# Mutating a nanobody against a Rheinheimera response regulator

The target, a response regulator from Rheinheimera: MTVRVLILDDSKICRIFLANYLQDLLPKAQIIQAESGDDAVAQAAKNDIQLAILDYNVPDLTGLLVANKIRQSQPGCELALLTANLMRSVEEQAEESGVRYYRKPITADVTRQILQDSHFI

The starting nanobody, numbered sequentially along its chain: QVQLVESGGGLVQAGGSLRLSCAASGSLFNIEAMGWYRQAPGKQRELVAAITDDGITIYADSVKGRFTISRDNAKNTVYLQMNSLKPGDTAVYYCNLLLDIDSILYFYWGQGTQVTVSS

The predicted pose of the binder on its target:
Amino acid sequence: MTVRVLILDDSKICRIFLANYLQDLLPKAQIIQAESGDDAVAQAAKNDIQLAILDYNVPDLTGLLVANKIRQSQPGCELALLTANLMRSVEEQAEESGVRYYRKPITADVTRQILQDSHFI
Amino acid sequence: QVQLVESGGGLVQAGGSLRLSCAASGSLFNIEAMGWYRQAPGKQRELVAAITDDGITIYADSVKGRFTISRDNAKNTVYLQMNSLKPGDTAVYYCNLLLDIDSILYFYWGQGTQVTVSS
């Protein structure tokens, strides 16, 4: 079984860090990247995704709107918000939407926690 | 299909310099980044430096100001100039190539080159 992980962040540096941590922790996973909310939704429409790790602040949509769109097309997909946005309202909205909330910086520890909470490791 | 060949490692006294190089060949599409990672005995592999396809450089805090990454795009070669070396820099250094093919990321690793810094 191939685990496909979608990562959404408009920062290439953030995507590189996250992808490398994912590759270390889950080396057989296929990593699909997106730099905008529309791109993430398009990737989720054409690929079977088991985990989506989404930044909240992207140029066209919010990460929570993206999560809701992905859930509509792939209801079994695990959803994680990984963001530098520390506003309590964002954390509360994620909880109300059933999307787990995680804080940047992107580290091996936070990446491991996302994978453990999603039951992939 | 993709090959990475590292060179330039060796034994050096503390305070000395080494220059690592890594040449990439094969089916190279849409290079996202090239870089260097290192692994010391009993430790996890860690990022040392990376350079993106558009020239943005990234450094680990432990090497900032001492190490410089550069790239020769015509040769698909990345270099790591390591100055002011410390015994804590002792590790196997691995070249890394990250490709994007249709939004899917592919990782390629070299065999590694040993850097040993004696006190």
């Amino acid at each position: 079984m191939t685990v496909r992980v979608l990562i959404l962040d408009d920062s290439k540096i953030c995507r590189i860090f996250l992808a490398n941590y994912l590759q270390d922790l889950l080396p057989k996973a296929q990593i699909i990247q997106a730099e905008s909310g529309d791109d993430a939704v398009a990737q989720a429409a054409k690929n079977d995704i088991q985990l989506a790790i989404l930044d909240y602040n992207v140029p066209d949509l919010t990460g929570l709107l993206v999560a809701n769109k992905i859930r509509q097309s792939q209801p079994g997909c695990e959803l994680a918000l990984l963001t530098a946005n520390l506003m309590r309202s964002v954390e509360e909205q994620a909880e109300e939407s059933g999307v787990r909330y995680y804080r940047k910086p992107i580290t091996a520890d936070v990446t491991r926690q996302i994978l453990q909470d999603s039951h992939f490791i | 299909q993709v090959q990475l060949v590292e060179s330039g490692g060796g034994l050096v006294q503390a305070g000395g310099s080494l220059r690592l190089s890594c040449a990439a060949s094969g089916s190279l599409f849409n290079i996202e980044a090239m870089g260097w990672y290192r692994q010391a005995p009993g430790k996890q592999r860690e990022l040392v430096a990376a350079i993106t396809d558009d020239g943005i450089t990234i450094y680990a805090d432990s090497v900032k100001g001492r190490f410089t990454i550069s790239r020769d795009n015509a040769k698909n070669t990345v270099y790591l100039q390591m100055n002011s070396l410390k015994p804590g820099d002792t590790a196997v250094y691995y070249c890394n190539l990250l490709l994007d093919i249709d939004s899917i990321l592919y990782f390629y690793w070299g065999q590694g080159t040993q850097v040993t810094v004696s006190s």

All structures and outcomes here were computed, not measured.

## Trial 1: N96F/D100W/L105Y

In the binder's CDR3 loop, N96 grazed target N20, D100 hydrogen-bonded to target Q33, and L105 lay against target I31 and Q33. The variant showed unchanged predicted binding and was set aside. Y105 reached further, hydrogen-bonding to target R15, but F96 had no steady contact and W100 lost the Q33 bond. Gains and losses may have cancelled.

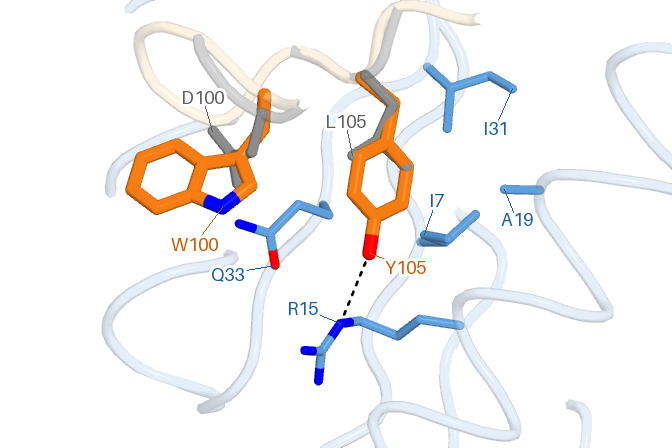
L105Y and D100W, with old side chains gray, new ones orange, and target residues including R15, I31 and Q33 blue. Throughout, dashed lines are the polar contacts of just the one model drawn; the discussion ignores those that don't recur across predictions.

## Trial 2: I58F/L105V

Binder I58, in CDR2, rested on the target's helical I13 and F17, while L105 paired backbones with target strand residue I31. The mutations left the nanobody a weaker predicted binder. V105 kept leucine's contacts, but F58 lost I13, perhaps because a rigid ring fitted poorly there.

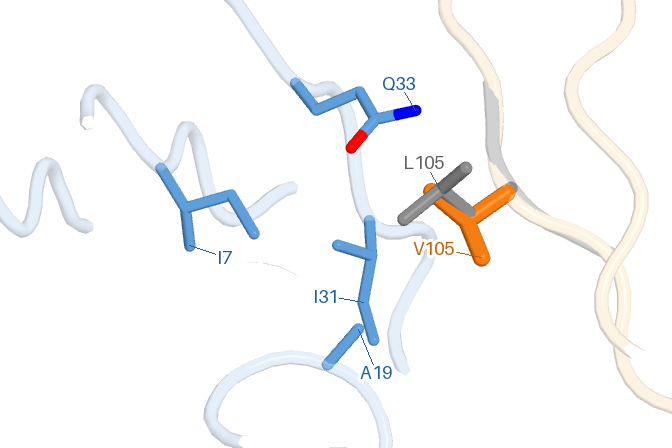
L105V beside target I7, A19, I31 and Q33.

## Trial 3: E32D/D100N/F107S

Binder E32, in CDR1, formed a salt bridge with target K12, D100 bonded to target Q33, and F107 covered target A19, N20, Q23 and I31. With these mutations, predicted affinity fell sharply. The bridge survived, but N100 only grazed Q33 and S107 touched just Q23. Serine probably left bare a patch the ring had buried.

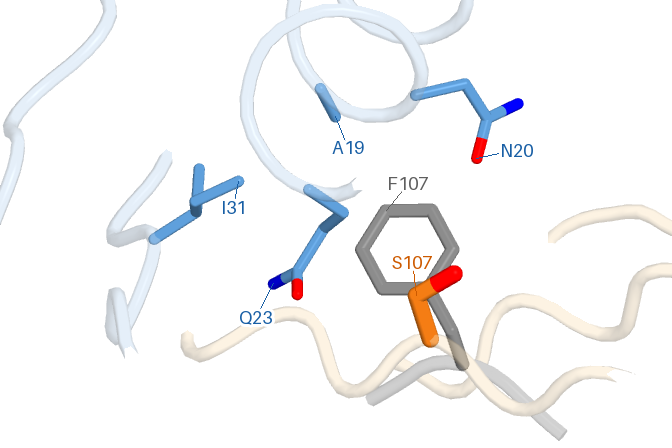
F107S beside target A19, N20, Q23 and I31.

## Trial 4: A33G/I58R/L98I

Binder A33 and L98 only brushed target I16, while I58 sat on target I13 and F17. This variant was a stronger predicted hit and became the best design so far.

I98 now packed against I16, and R58 kept both hydrophobic partners, as arginine's long stem allows. Binder E32 traded its salt bridge from target K12 to R15 and settled against K12 and I16. A closer fit around the helix may explain the gain, though no single mutation can be credited.

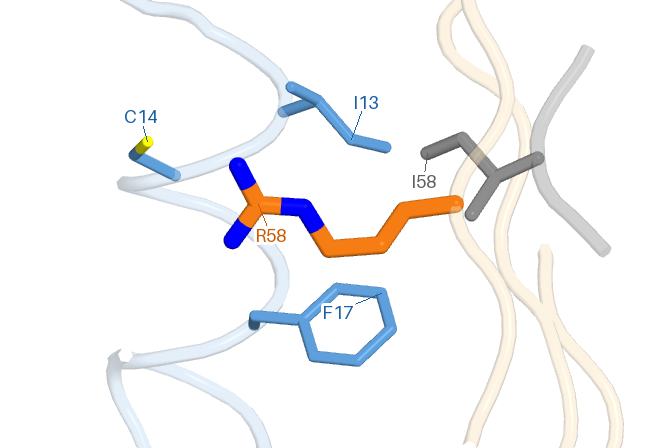
I58R beside target I13, C14 and F17.

## Trial 5: N96Y/I104H/F107T

In CDR3, N96 now hydrogen-bonded to target N20, I104 touched target Q30, and F107 spanned helix and strand. The model suggested that these mutations left affinity lower than before. H104 moved to target I32, and T107 exchanged broad packing for hydrogen bonds to target Q23. Y96 leaned on N20 without bonding, and binder Y37 lost its hold on N20, possibly crowded out.

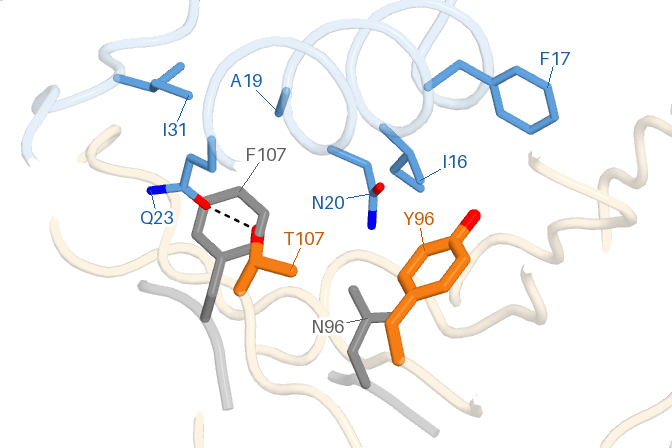
F107T and N96Y near target A19, N20, Q23 and I31.

## Trial 6: M34E/L99K

Neither M34 in CDR1 nor L99 in CDR3 touched the target steadily. If tested, the variant was expected to come out ahead, and it became the best design so far. The new residues made no steady target contact either, so the contacts did not explain the gain.

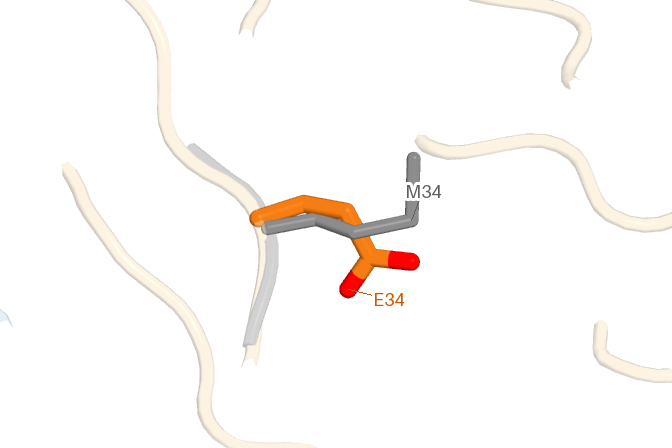
M34E, with no target residue close enough to draw.

## Trial 7: R58N/Y59M

In CDR2, R58 lay across target I13 and F17, and Y59 skimmed F17. The variant showed poorer predicted binding. Both replacements kept those contacts, leaving the cause unclear, though arginine's length or charge may have mattered.

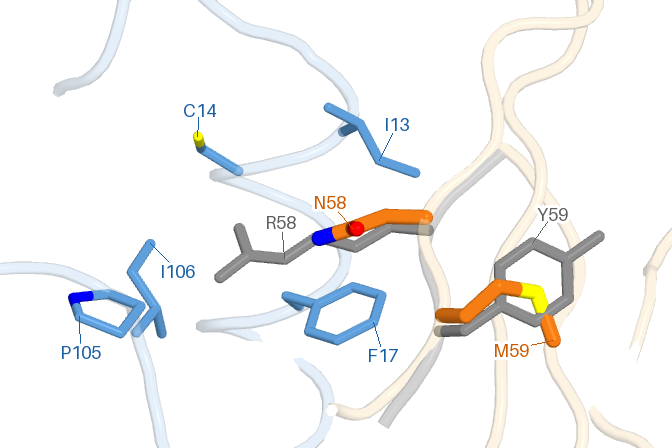
R58N and Y59M near target I13, F17, P105 and I106.

## Trial 8: A50P/L105F/F107L

Binder A50 touched target F17, L105 lay along the target strand, and F107 bridged strand and helix. The mutations left a much weaker predicted binder. P50 and F105 gained contacts, but L107 lost target A19 and I31, and binder Y37 lost its bond to the backbone of target N20. The added packing apparently could not compensate, and proline may also have strained the binder's backbone.

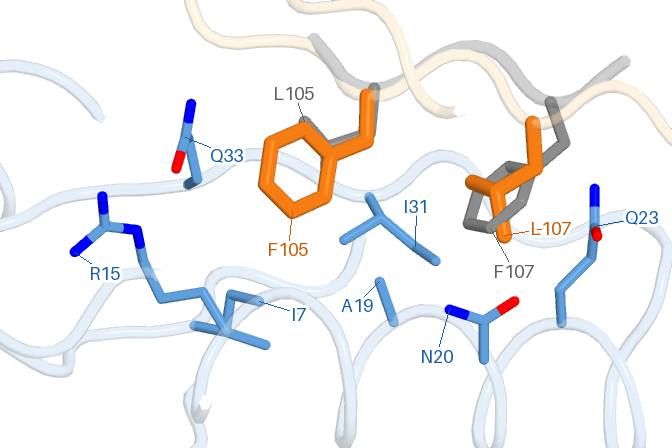
L105F and F107L near target A19, N20, Q23, I31 and Q33.

## Trial 9: A50I/L105S

Binder A50 met target F17, and L105 packed against target I31 and Q33. With A50I/L105S, modelled affinity fell steeply. I50 added target I13 and I16, but binder Y37, L47 and I56 each lost a helix contact, suggesting crowding. S105 kept the backbone pairing and hydrogen-bonded to Q33, but offered less nonpolar surface.

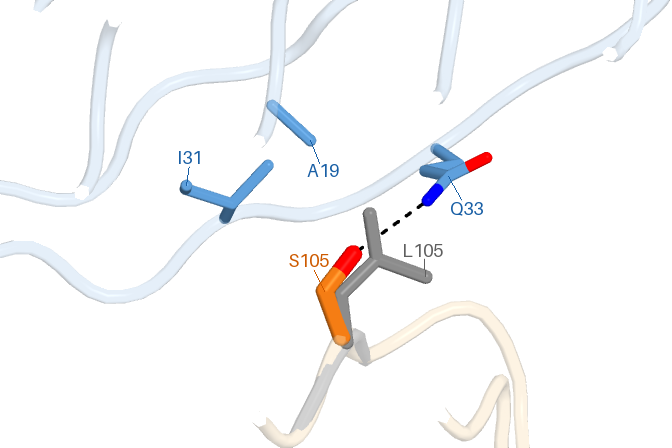
L105S beside target A19, I31 and Q33.

## Trial 10: R58F/S103G

Binder R58 covered target I13 and F17, while S103 paired backbones with target Q33 and hydrogen-bonded to target Q43. This was a far weaker predicted hit than the best design so far. F58 kept both partners, and G103 kept the pairing but lost the Q43 bond. Glycine may also have loosened the loop.

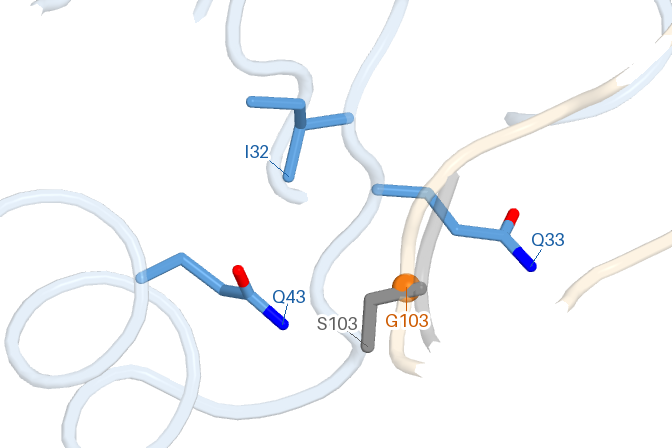
S103G beside target I32, Q33 and Q43.

## Trial 11: A50I/R58F

Binder A50 and R58 shared target F17, with R58 also on target I13. The model suggested that A50I/R58F left affinity lower. I50 again touched more helix, while binder Y37 and L47 again lost contacts with target N20. Extra bulk in CDR2 plausibly disturbed how the framework sat.

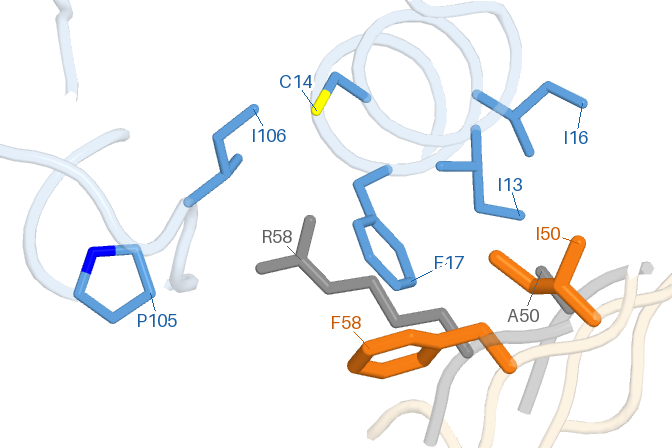
A50I and R58F near target I13, I16 and F17.

## Trial 12: R58M/I104T

Binder R58 rested on target I13 and F17, and I104 on target Q30. In a test, this variant was expected to finish far behind the best design so far. Both replacements kept their partners, although binder E32 slipped off target K12 and binder T52 off target I16. Those small shifts hardly explained so large a drop.

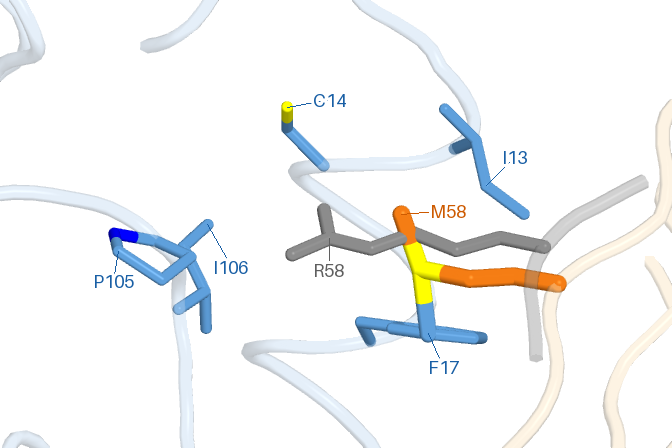
R58M near target I13, F17, P105 and I106.

## Trial 13: D53E/I56F

In CDR2, D53 formed a salt bridge with target K12, and I56 packed against target I13. The variant showed poorer computed binding. E53 preserved the bridge, but F56 scarcely met I13, suggesting that a flat ring suited this spot less than a branched chain.

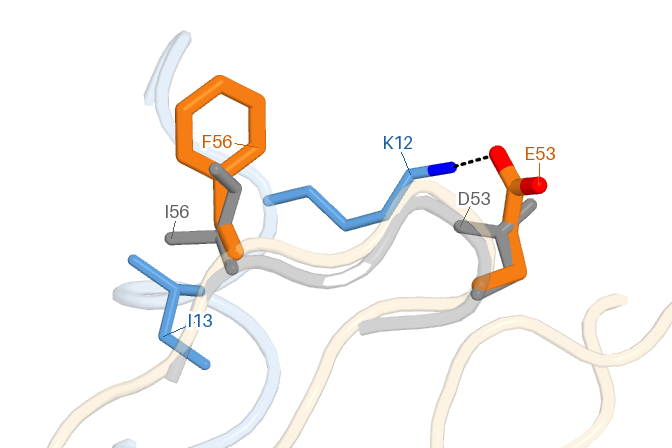
D53E and I56F beside target K12 and I13.

## Trial 14: E32Y/T52V/I98D

Binder E32, T52 and I98 all touched target I16, and E32 also hydrogen-bonded to target Q33. The mutations left a much weaker predicted binder. V52 kept threonine's contacts, and Y32 hydrogen-bonded to target K12 and R15 instead of Q33. D98 abandoned I16 for a bond to target N20. Placing a charge beside that hydrophobic patch was probably costly.

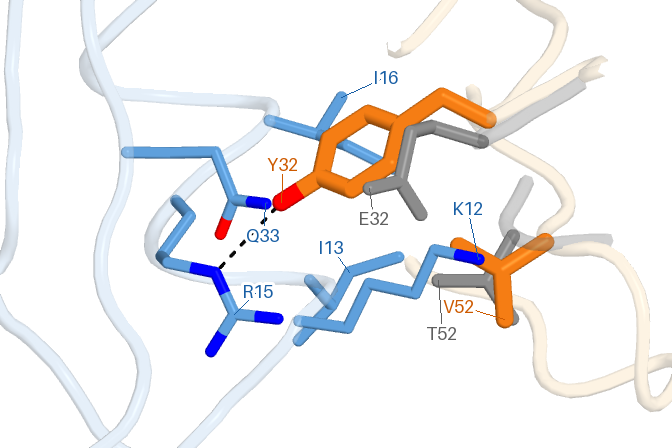
E32Y and T52V near target K12, I13, R15, I16 and Q33.

## Trial 15: T52K/S103H/L105Q

Binder T52 sat against target K12, I13 and I16, while S103 and L105 paired with the target strand. With these mutations, predicted affinity fell drastically. The model could not place the binder reliably, so the new contacts were unknown. Lysine near target K12 could have been repelled, and the CDR3 changes could have upset the pairing.

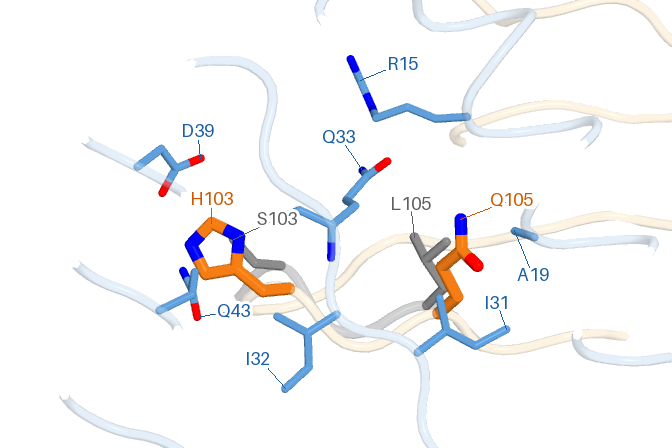
L105Q and S103H laid onto the earlier design's pose, near target I31, Q33 and Q43.

## Trial 16: R58F/D100N

Binder R58 lay on target I13 and F17, and D100 bonded to target Q33. The variant was a far weaker predicted hit. F58 kept its partners, but N100 lost the bond, as in trial 3, and binder Y37, L47 and I56 lost helix contacts. Charged aspartate may be the better acceptor for glutamine's amide, although D100N was never tried alone.

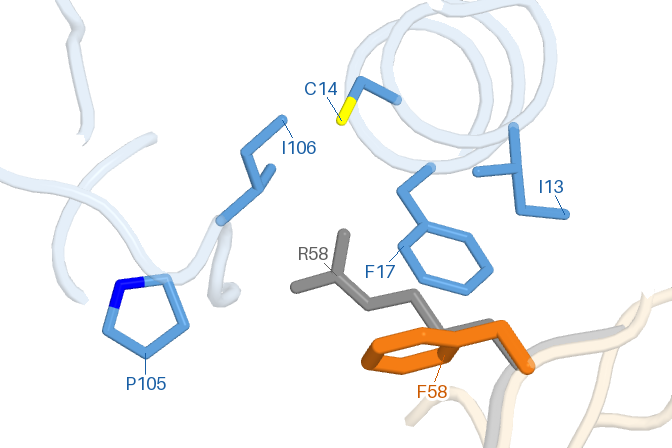
R58F near target I13, F17, P105 and I106.

## Trial 17: T52S/I104T

Binder T52 touched target K12, I13 and I16, and I104 touched target Q30. The model suggested that affinity stayed where it was, and the mutations were not kept. S52 retained only K12, so threonine's other packing seemed dispensable. T104 still met Q30, and its apparent tolerance here pointed toward R58M as the problem in trial 12.

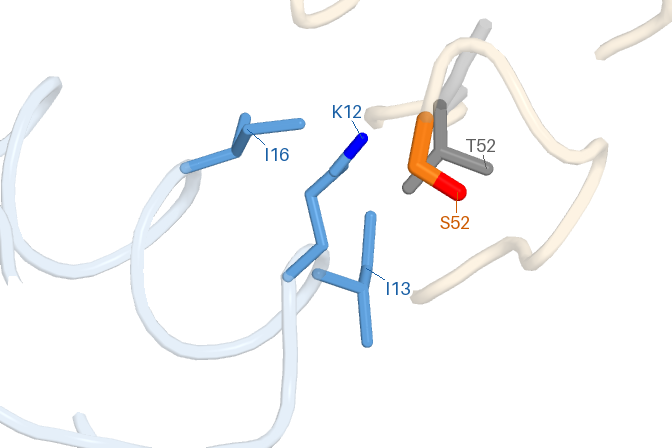
T52S beside target K12, I13 and I16.

## Trial 18: I51K/Y59W/I98M

Binder I51 and Y59 only skimmed the target helix, while I98 packed against target I16. If tested, the variant was expected to land far behind the best design so far. M98 added target A19, and K51 and W59 stayed peripheral, so contacts explained little. Position 51 usually faces a nanobody's core, where lysine might disrupt the fold.

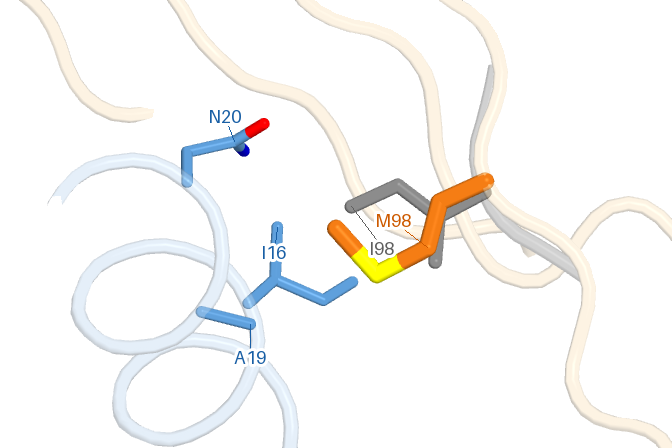
I98M beside target I16, A19 and N20.

## Trial 19: T57I/N96S

Binder T57 grazed target I13, and N96 hydrogen-bonded to target N20. The variant showed poorer predicted binding. I57 had no steady contact, and S96 lost the bond, probably because serine was too short.

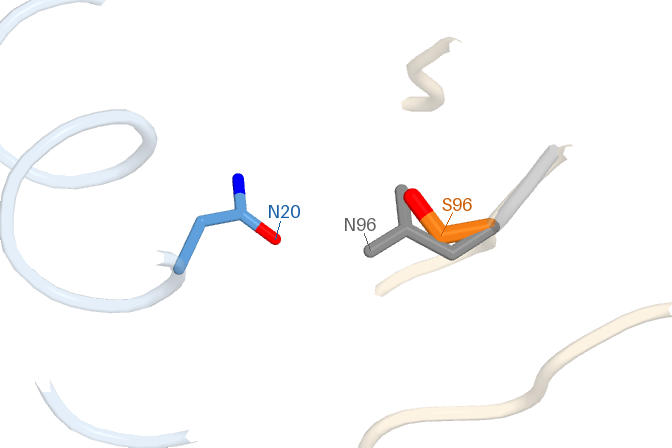
N96S beside target N20.

## The design with A33G/M34E/I58R/L98I/L99K

The overall best came from trial 6 and included the mutations of trial 4. It was predicted to bind far better than the start, with a confidently modelled interface.

Its sequence: QVQLVESGGGLVQAGGSLRLSCAASGSLFNIEGEGWYRQAPGKQRELVAAITDDGITRYADSVKGRFTISRDNAKNTVYLQMNSLKPGDTAVYYCNLIKDIDSILYFYWGQGTQVTVSS

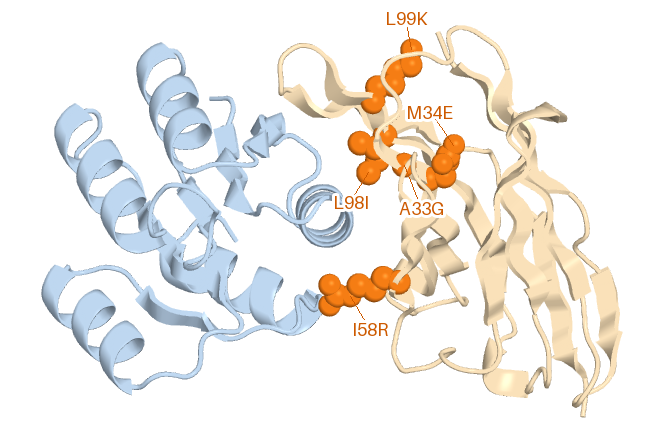
The final complex, with the target pale blue, the binder pale orange and the mutated side chains as orange spheres.

## What this target wants from a binder

Mutations always came in groups, so these preferences are inferences.

Along the target helix, the predictions favored compact binder residues: alanine at 50 against target F17, and isoleucines at 56 and 98 against target I13 and I16. Arginine suited position 58, and every variant that replaced it fared worse. The favored design also held target N20 through binder Y37 and N96, packed binder L47 against target F17 and Y21, and formed salt bridges from binder D53 and R45 to target K12 and D24.

Along the target strand, the predictions favored CDR3 backbone pairing through S103 and L105, aspartate at 100 for target Q33, and phenylalanine at 107 to span strand and helix. Binder positions 52 and 104 appeared to tolerate small polar residues.

The predictions disfavored variants with extra bulk at binder positions 50 or 56, a charge at 51, 52 or 98, or a smaller side chain at 107. Touching more of the target brought no predicted gain when the hydrogen bonds to target N20 or Q33 were lost along the way.